The surface this binder covers is made mostly of loops, together with a stretch of helix and parts of several strands, and it mixes aromatic side chains with polar and charged ones. It belongs to a eukaryotic peptide-methionine (R)-S-oxide reductase, an enzyme that repairs oxidized methionine. The structures and binding effects described here may be plausible, but all are computed and none is measured.

The target sequence is MSSCGGASSKLDKDPKQITKEEWKKVLTPEQFHITQEAGTEPKGTGKLDNFFKPGNYNCICCGIELFLSDNKFDSGCGWPAFDESVGNDKNIIRLEDNSYGYLRTEVRCKNCNAHLGHVFDDGPKNTTGQRYCINSCAIGFFPAPPKQDK

The starting binder, a 93-residue miniprotein, is NKALEKLKRVLKKIAKVATEEEAAEIIKELMKEPDYLDVEKEIKKIFSKIKPPNPLMSYEEEKEFAKENAEYFRKKGFSEEEAAYFLYYFVPQ

At the start, the binder's second helix lies against target P42 and T45, and its third helix runs past target H33 and Y100. The loop that follows meets target C77 and W79. The fifth helix touches target K43, and the binder's last residue, Q93, reaches in among target T40, W79 and C133. Each round makes one swap in the current lead, which at first is this starting design.

The first round tries F47D, and computed binding goes down sharply. Binder F47, in the third helix, rests against target Y100, whereas the aspartate variant cannot be placed reliably on the target. A small, charged side chain is probably a poor substitute for the broad nonpolar face that phenylalanine offers a tyrosine ring.

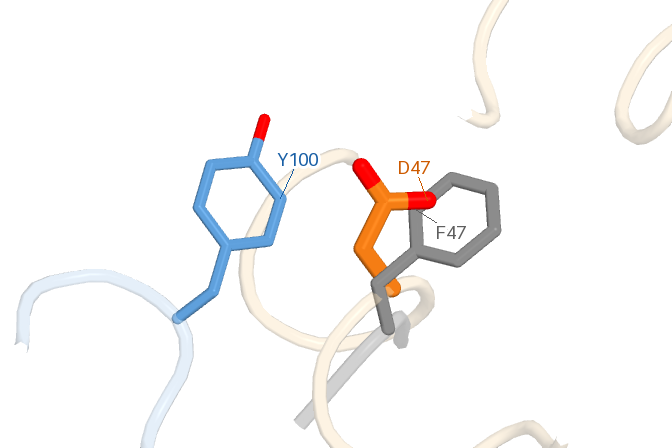
F47D beside target Y100, with the variant laid onto the earlier pose, the old side chain in gray, the new one in orange and the target in blue. Throughout, dashed lines are the polar contacts of just the one model drawn; the text counts only contacts that most of the models share.

With P55N, computed binding goes up by a large margin. The proline, in the loop after the binder's third helix, touches target C77 and W79. Asparagine gives up C77, stays against W79 and adds a hydrogen bond to target R131, which a proline side chain cannot make. Nearby, binder L56 gains contact with R131, while other contacts come and go elsewhere. The likely benefit is an amide that can both lie against a ring and accept a bond from arginine. This variant becomes the current lead.

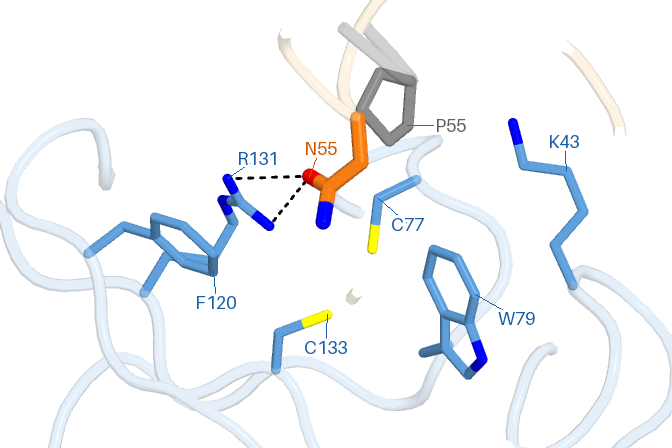
P55N among target K43, C77, W79, F120, R131 and C133.

N55M, at the same position, is predicted to be very harmful. Methionine touches target C77, W79 and F120, but the hydrogen bond to R131 disappears, as does the contact between binder L56 and R131. Wider nonpolar contact apparently cannot repay the loss of that polar link, and the asparagine stays.

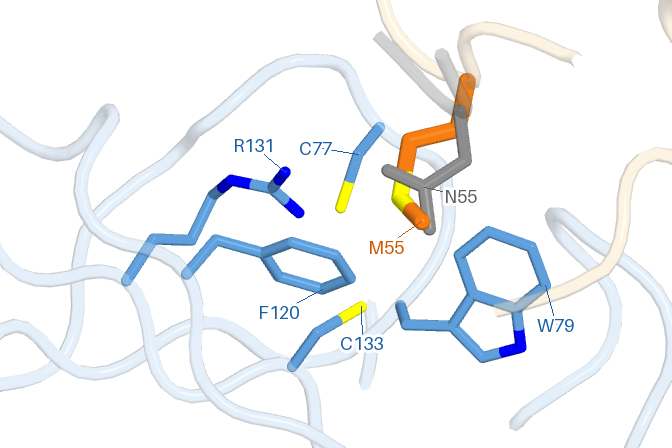
N55M with target C77, W79, F120, R131 and C133.

Next comes V91P, which is predicted to be helpful. In the binder's tail, valine only grazes target K43 and W79, whereas proline settles against both. Its ring also restricts the backbone, which may hold the tail in a suitable shape. Contacts shift along the second and third helices too, so the gain need not be wholly local. The current lead now carries P55N+V91P.

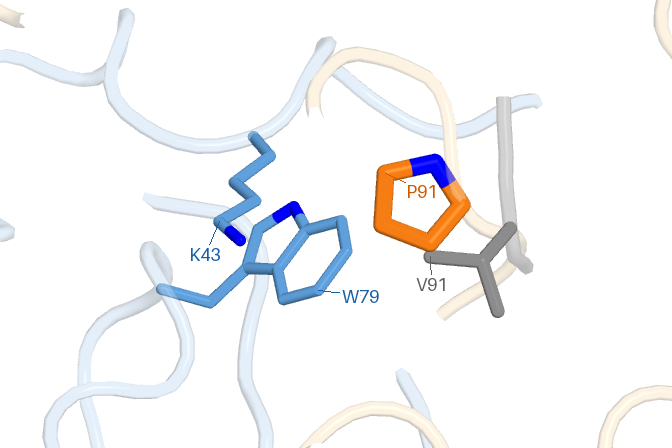
V91P next to target K43 and W79.

Computed binding goes down steeply with Q93A. The binder's terminal glutamine lies against target T40, W79 and C133, and forms hydrogen bonds with the backbone of C133 and with N135. Of these partners alanine keeps only W79, although its backbone bonds to target R104 and H118. The site seems to need the reach and polar tip of the glutamine side chain.

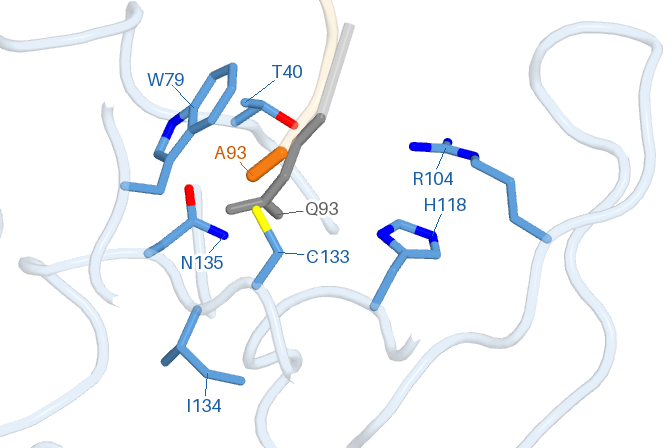
Q93A surrounded by target T40, W79, R104, H118, C133, I134 and N135.

The swap L56W is predicted to be strongly harmful. Binder L56 sits in the loop beside N55 and leans on target C77 and R131. With tryptophan there, no dependable binding arrangement emerges. The large, rigid ring may be too much for a space that accommodates leucine.

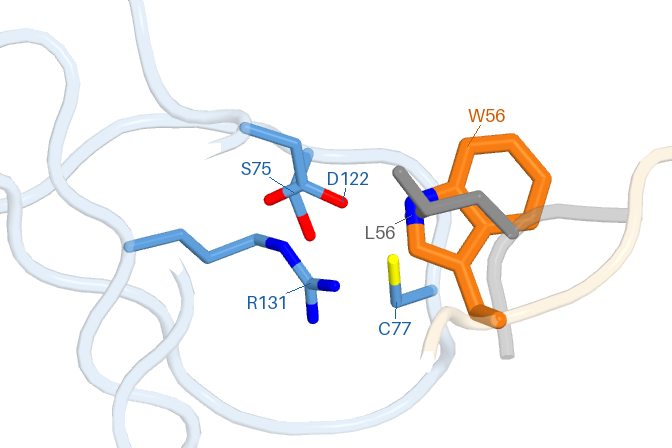
L56W near target S75, C77, D122 and R131.

Under I27V, computed binding goes down a long way. Isoleucine in the binder's second helix spans target P42 and T45, but valine, one carbon smaller, reaches only P42. Binder L37 and E40 also lose their close fit against target H33, and binder Y88 loses its backbone bond to target K43. So small a trim may matter because it changes how the whole binder sits.

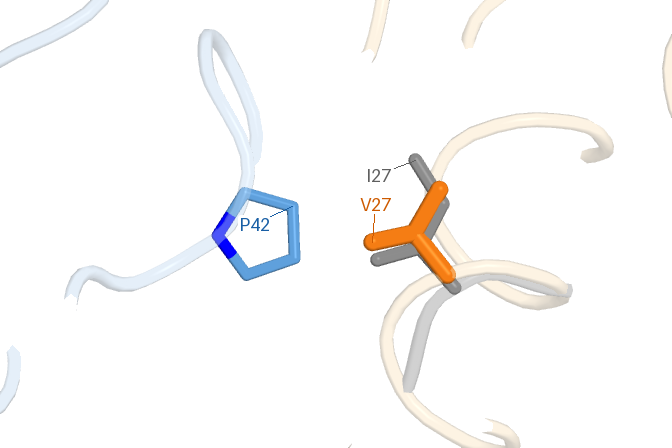
I27V beside target P42, with the old binder laid onto the new pose.

One turn along that helix, M31E is predicted to be very harmful. Methionine also covers target P42 and T45, and the glutamate variant has no trustworthy placement. Putting a charge against proline, with the acidic target E30 nearby, plausibly spoils a patch that suits a flexible nonpolar chain.

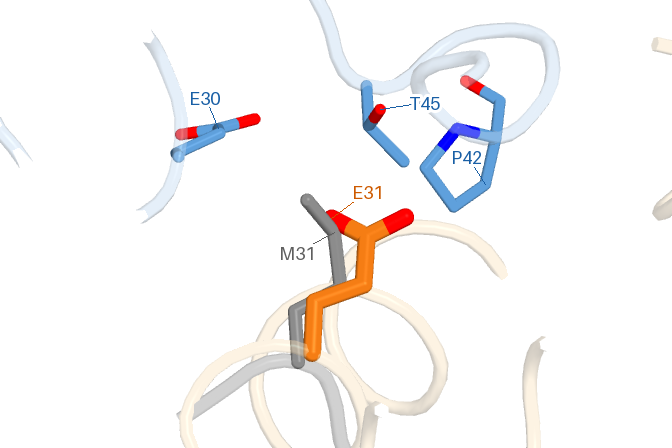
M31E with target E30, P42 and T45, the variant laid onto the earlier pose.

The following round reverses a charge with E40K, and computed binding goes down heavily. Binder E40, in the third helix, lies against target H33 and forms a hydrogen bond with it. Lysine still touches H33 but trades that bond for a salt bridge with target E30 and a bond to the backbone of target T40. Binder K44 meanwhile leaves target Y100. The lost interactions may be the more valuable ones, though the contacts alone do not explain so large a drop. A new salt bridge is no guarantee of a better design.

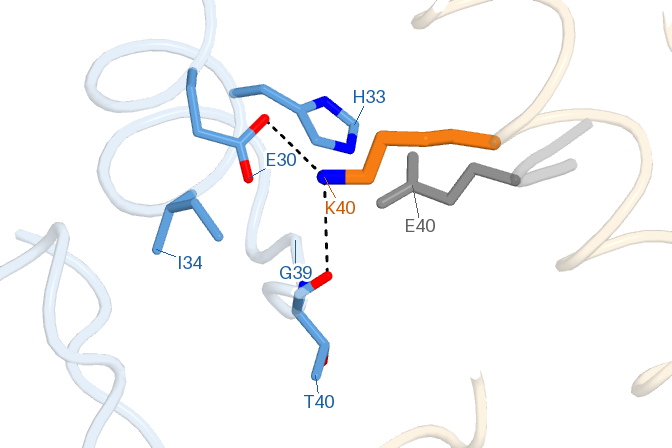
E40K among target E30, H33, I34, G39 and T40.

Back in the tail, P91Y is predicted to be severely harmful. Proline fits against target K43 and W79, while tyrosine leaves the position of the binder uncertain. Since valine is workable here and proline does better, the site probably calls for a compact side chain.

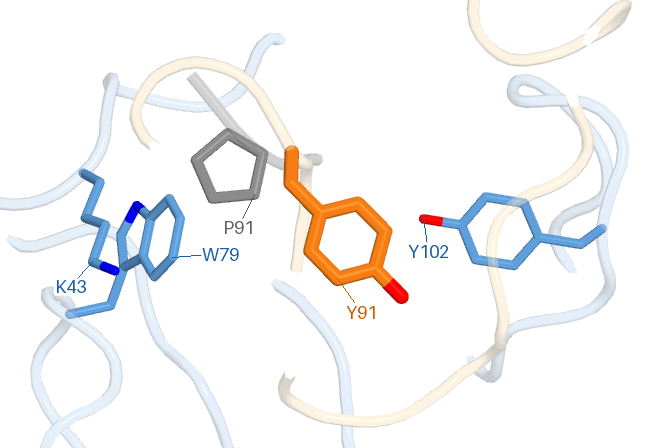
P91Y near target K43, W79 and Y102.

For Q93W, computed binding goes down by a wide margin. Glutamine's fit among target T40, W79 and C133, with its bonds to C133 and N135, gives way to a complex that cannot be modelled with confidence. Taken with the alanine result, this suggests a need for a slender polar side chain that neither a stub nor a bulky ring can meet.

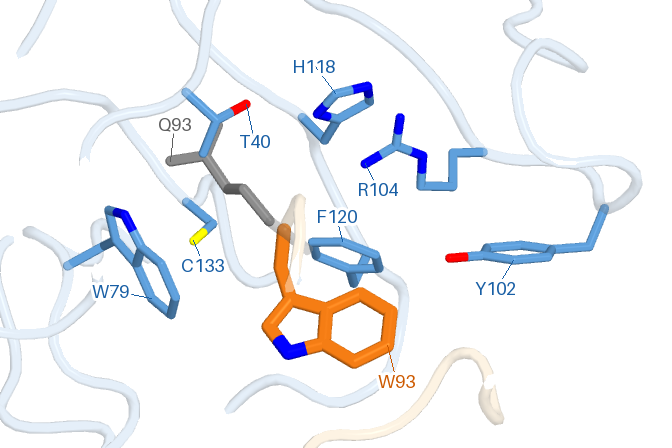
Q93W with target T40, W79, Y102, R104, H118, F120 and C133.

Exchanging one aromatic residue for another, Y88W is predicted to be highly harmful. Y88, in the binder's fifth helix, has a backbone hydrogen bond with target K43. Tryptophan touches K43 without that bond, and binder Y89 makes a backbone bond there instead. Farther off, binder I27 and K28 lose target T45, and binder E40 no longer fits closely against H33. The larger ring may nudge the helices out of their preferred seating.

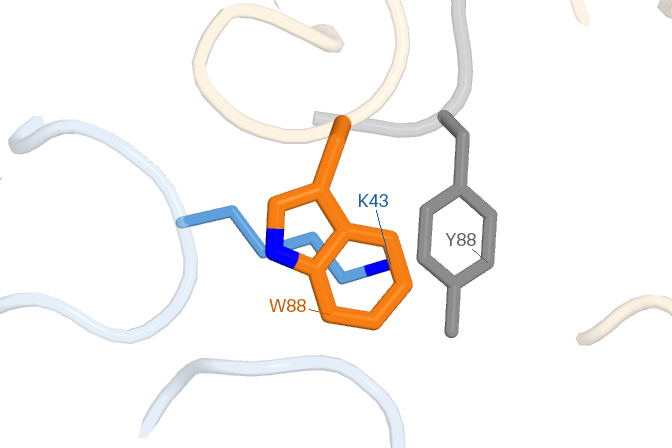
Y88W beside target K43.

L56D makes computed binding go down drastically. Leucine's contacts with target C77 and R131 are replaced by nothing that can be modelled reliably. Aspartate might seem a natural partner for arginine, but it removes nonpolar surface and brings a negative charge near target D122. With tryptophan also faring badly, both size and nonpolar character appear to count.

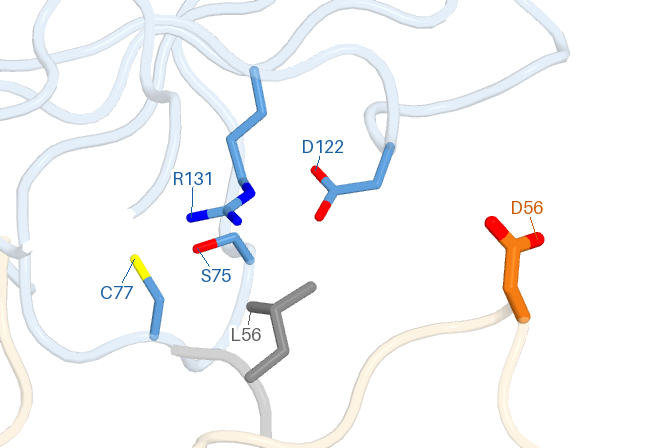
L56D with target S75, C77, D122 and R131, the variant laid onto the earlier pose.

In the second helix, K28Y is predicted to be harmful. The binder's lysine lies along target T45, whereas tyrosine leaves it and forms a hydrogen bond with target E30. As with I27V, losing T45 accompanies a worse result, which suggests that this contact is worth more than the new bond.

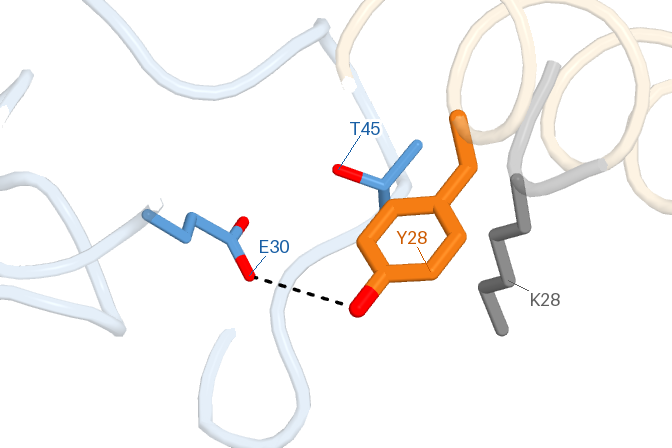
K28Y with target E30 and T45.

Computed binding goes up with S48K. Serine, in the binder's third helix, hardly reaches target Y100. Lysine is long enough to rest against it, joining binder K44 and F47. Its hydrocarbon stem probably covers more of the ring while its charged tip can stay in water. The current lead becomes P55N+V91P+S48K.

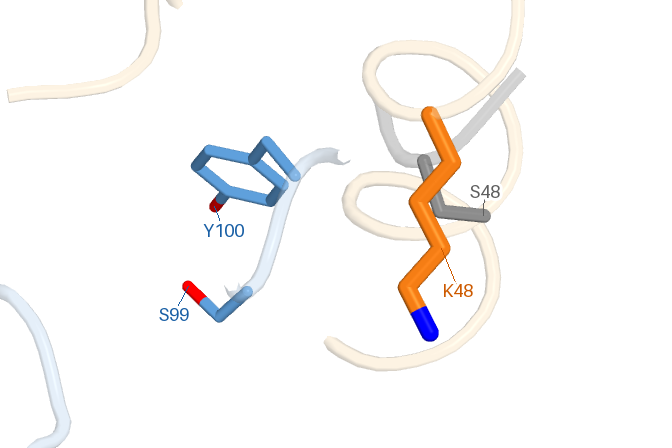
S48K next to target S99 and Y100.

N55I is predicted to be very harmful. Asparagine touches target W79 and bonds to R131, but isoleucine keeps no consistent hold on the target. Binder K51 also loses target Y102, L56 loses R131, and Q93 loses its bond to N135. Proline, methionine and isoleucine all fare worse than asparagine here, which points to the polar amide as the useful feature.

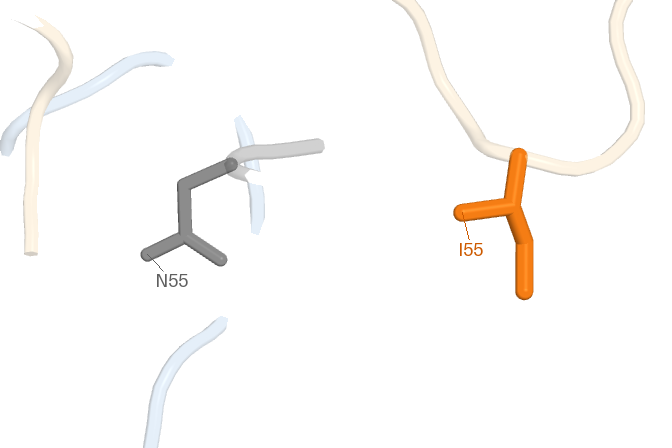
N55I with the old binder laid onto the new pose and no target residue close enough to be drawn.

The swap K51V is predicted to be harmless, with computed binding about level. In this binder loop position, lysine and valine both touch target Y102, so the contact seems to need neither length nor charge. With no clear gain, the current lead keeps its lysine.

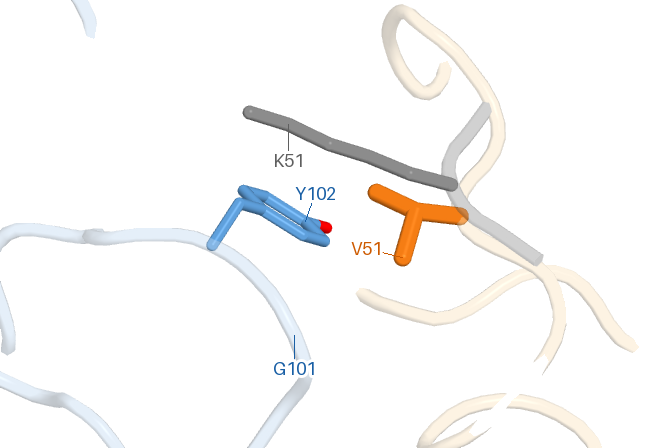
K51V beside target G101 and Y102.

L56D is now tried in the lead that includes S48K, and computed binding again goes down sharply. Where leucine meets target C77 and R131, aspartate finds no lasting partner. Binder N55 loses both W79 and its bond to R131, and binder Q93 loses its bond to N135. This suggests that L56 helps hold the loop where its neighbor can engage the target.

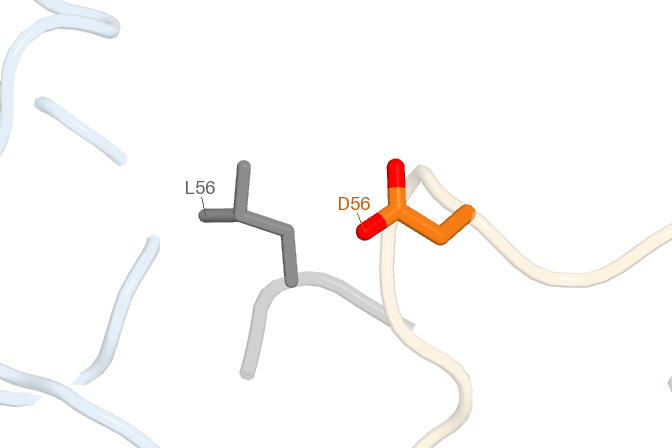
L56D with the old binder laid onto the new pose and no target residue near enough to be drawn.

The best design overall is therefore P55N+V91P+S48K. Its computed binding is far above that of the start, and its interface is modelled with confidence.

Its sequence is NKALEKLKRVLKKIAKVATEEEAAEIIKELMKEPDYLDVEKEIKKIFKKIKPPNNLMSYEEEKEFAKENAEYFRKKGFSEEEAAYFLYYFPPQ

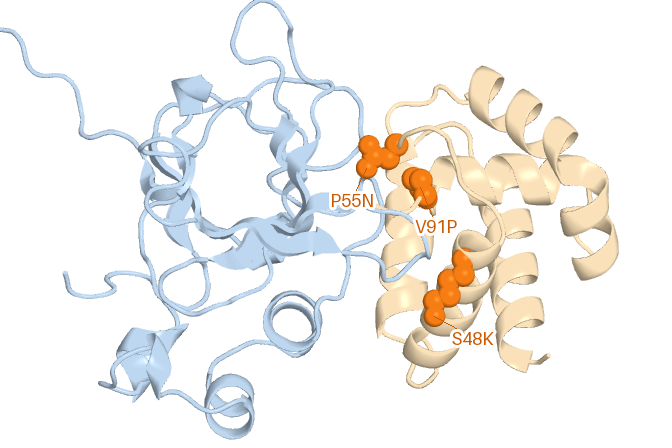
The whole final complex, with the target in pale blue, the binder in pale orange and the side chains that differ from the start as orange spheres.

Around target W79, the predictions favor well-placed amides and modestly sized nonpolar residues. Binder N55 bonds to target R131, with L56 beside it against C77 and R131. In the tail, a compact P91 meets target K43, and Q93 reaches the backbone of C133 and N135. Elsewhere they favor covering target Y100 with binder F47 and the long side chains of K44 and K48, and covering target P42 and T45 with the nonpolar I27 and M31, aided at T45 by K28. Binder E40 is best left to bond with target H33, and Y88 with K43, while position 51 accepts either lysine or valine.

The predictions argue against acidic residues at binder positions 31, 47 and 56, larger rings at 56, 88, 91 and 93, shorter side chains at 27 and 93, and nonpolar replacements at 55. They also discourage giving up the contacts at 28 and 40 for a new interaction with target E30.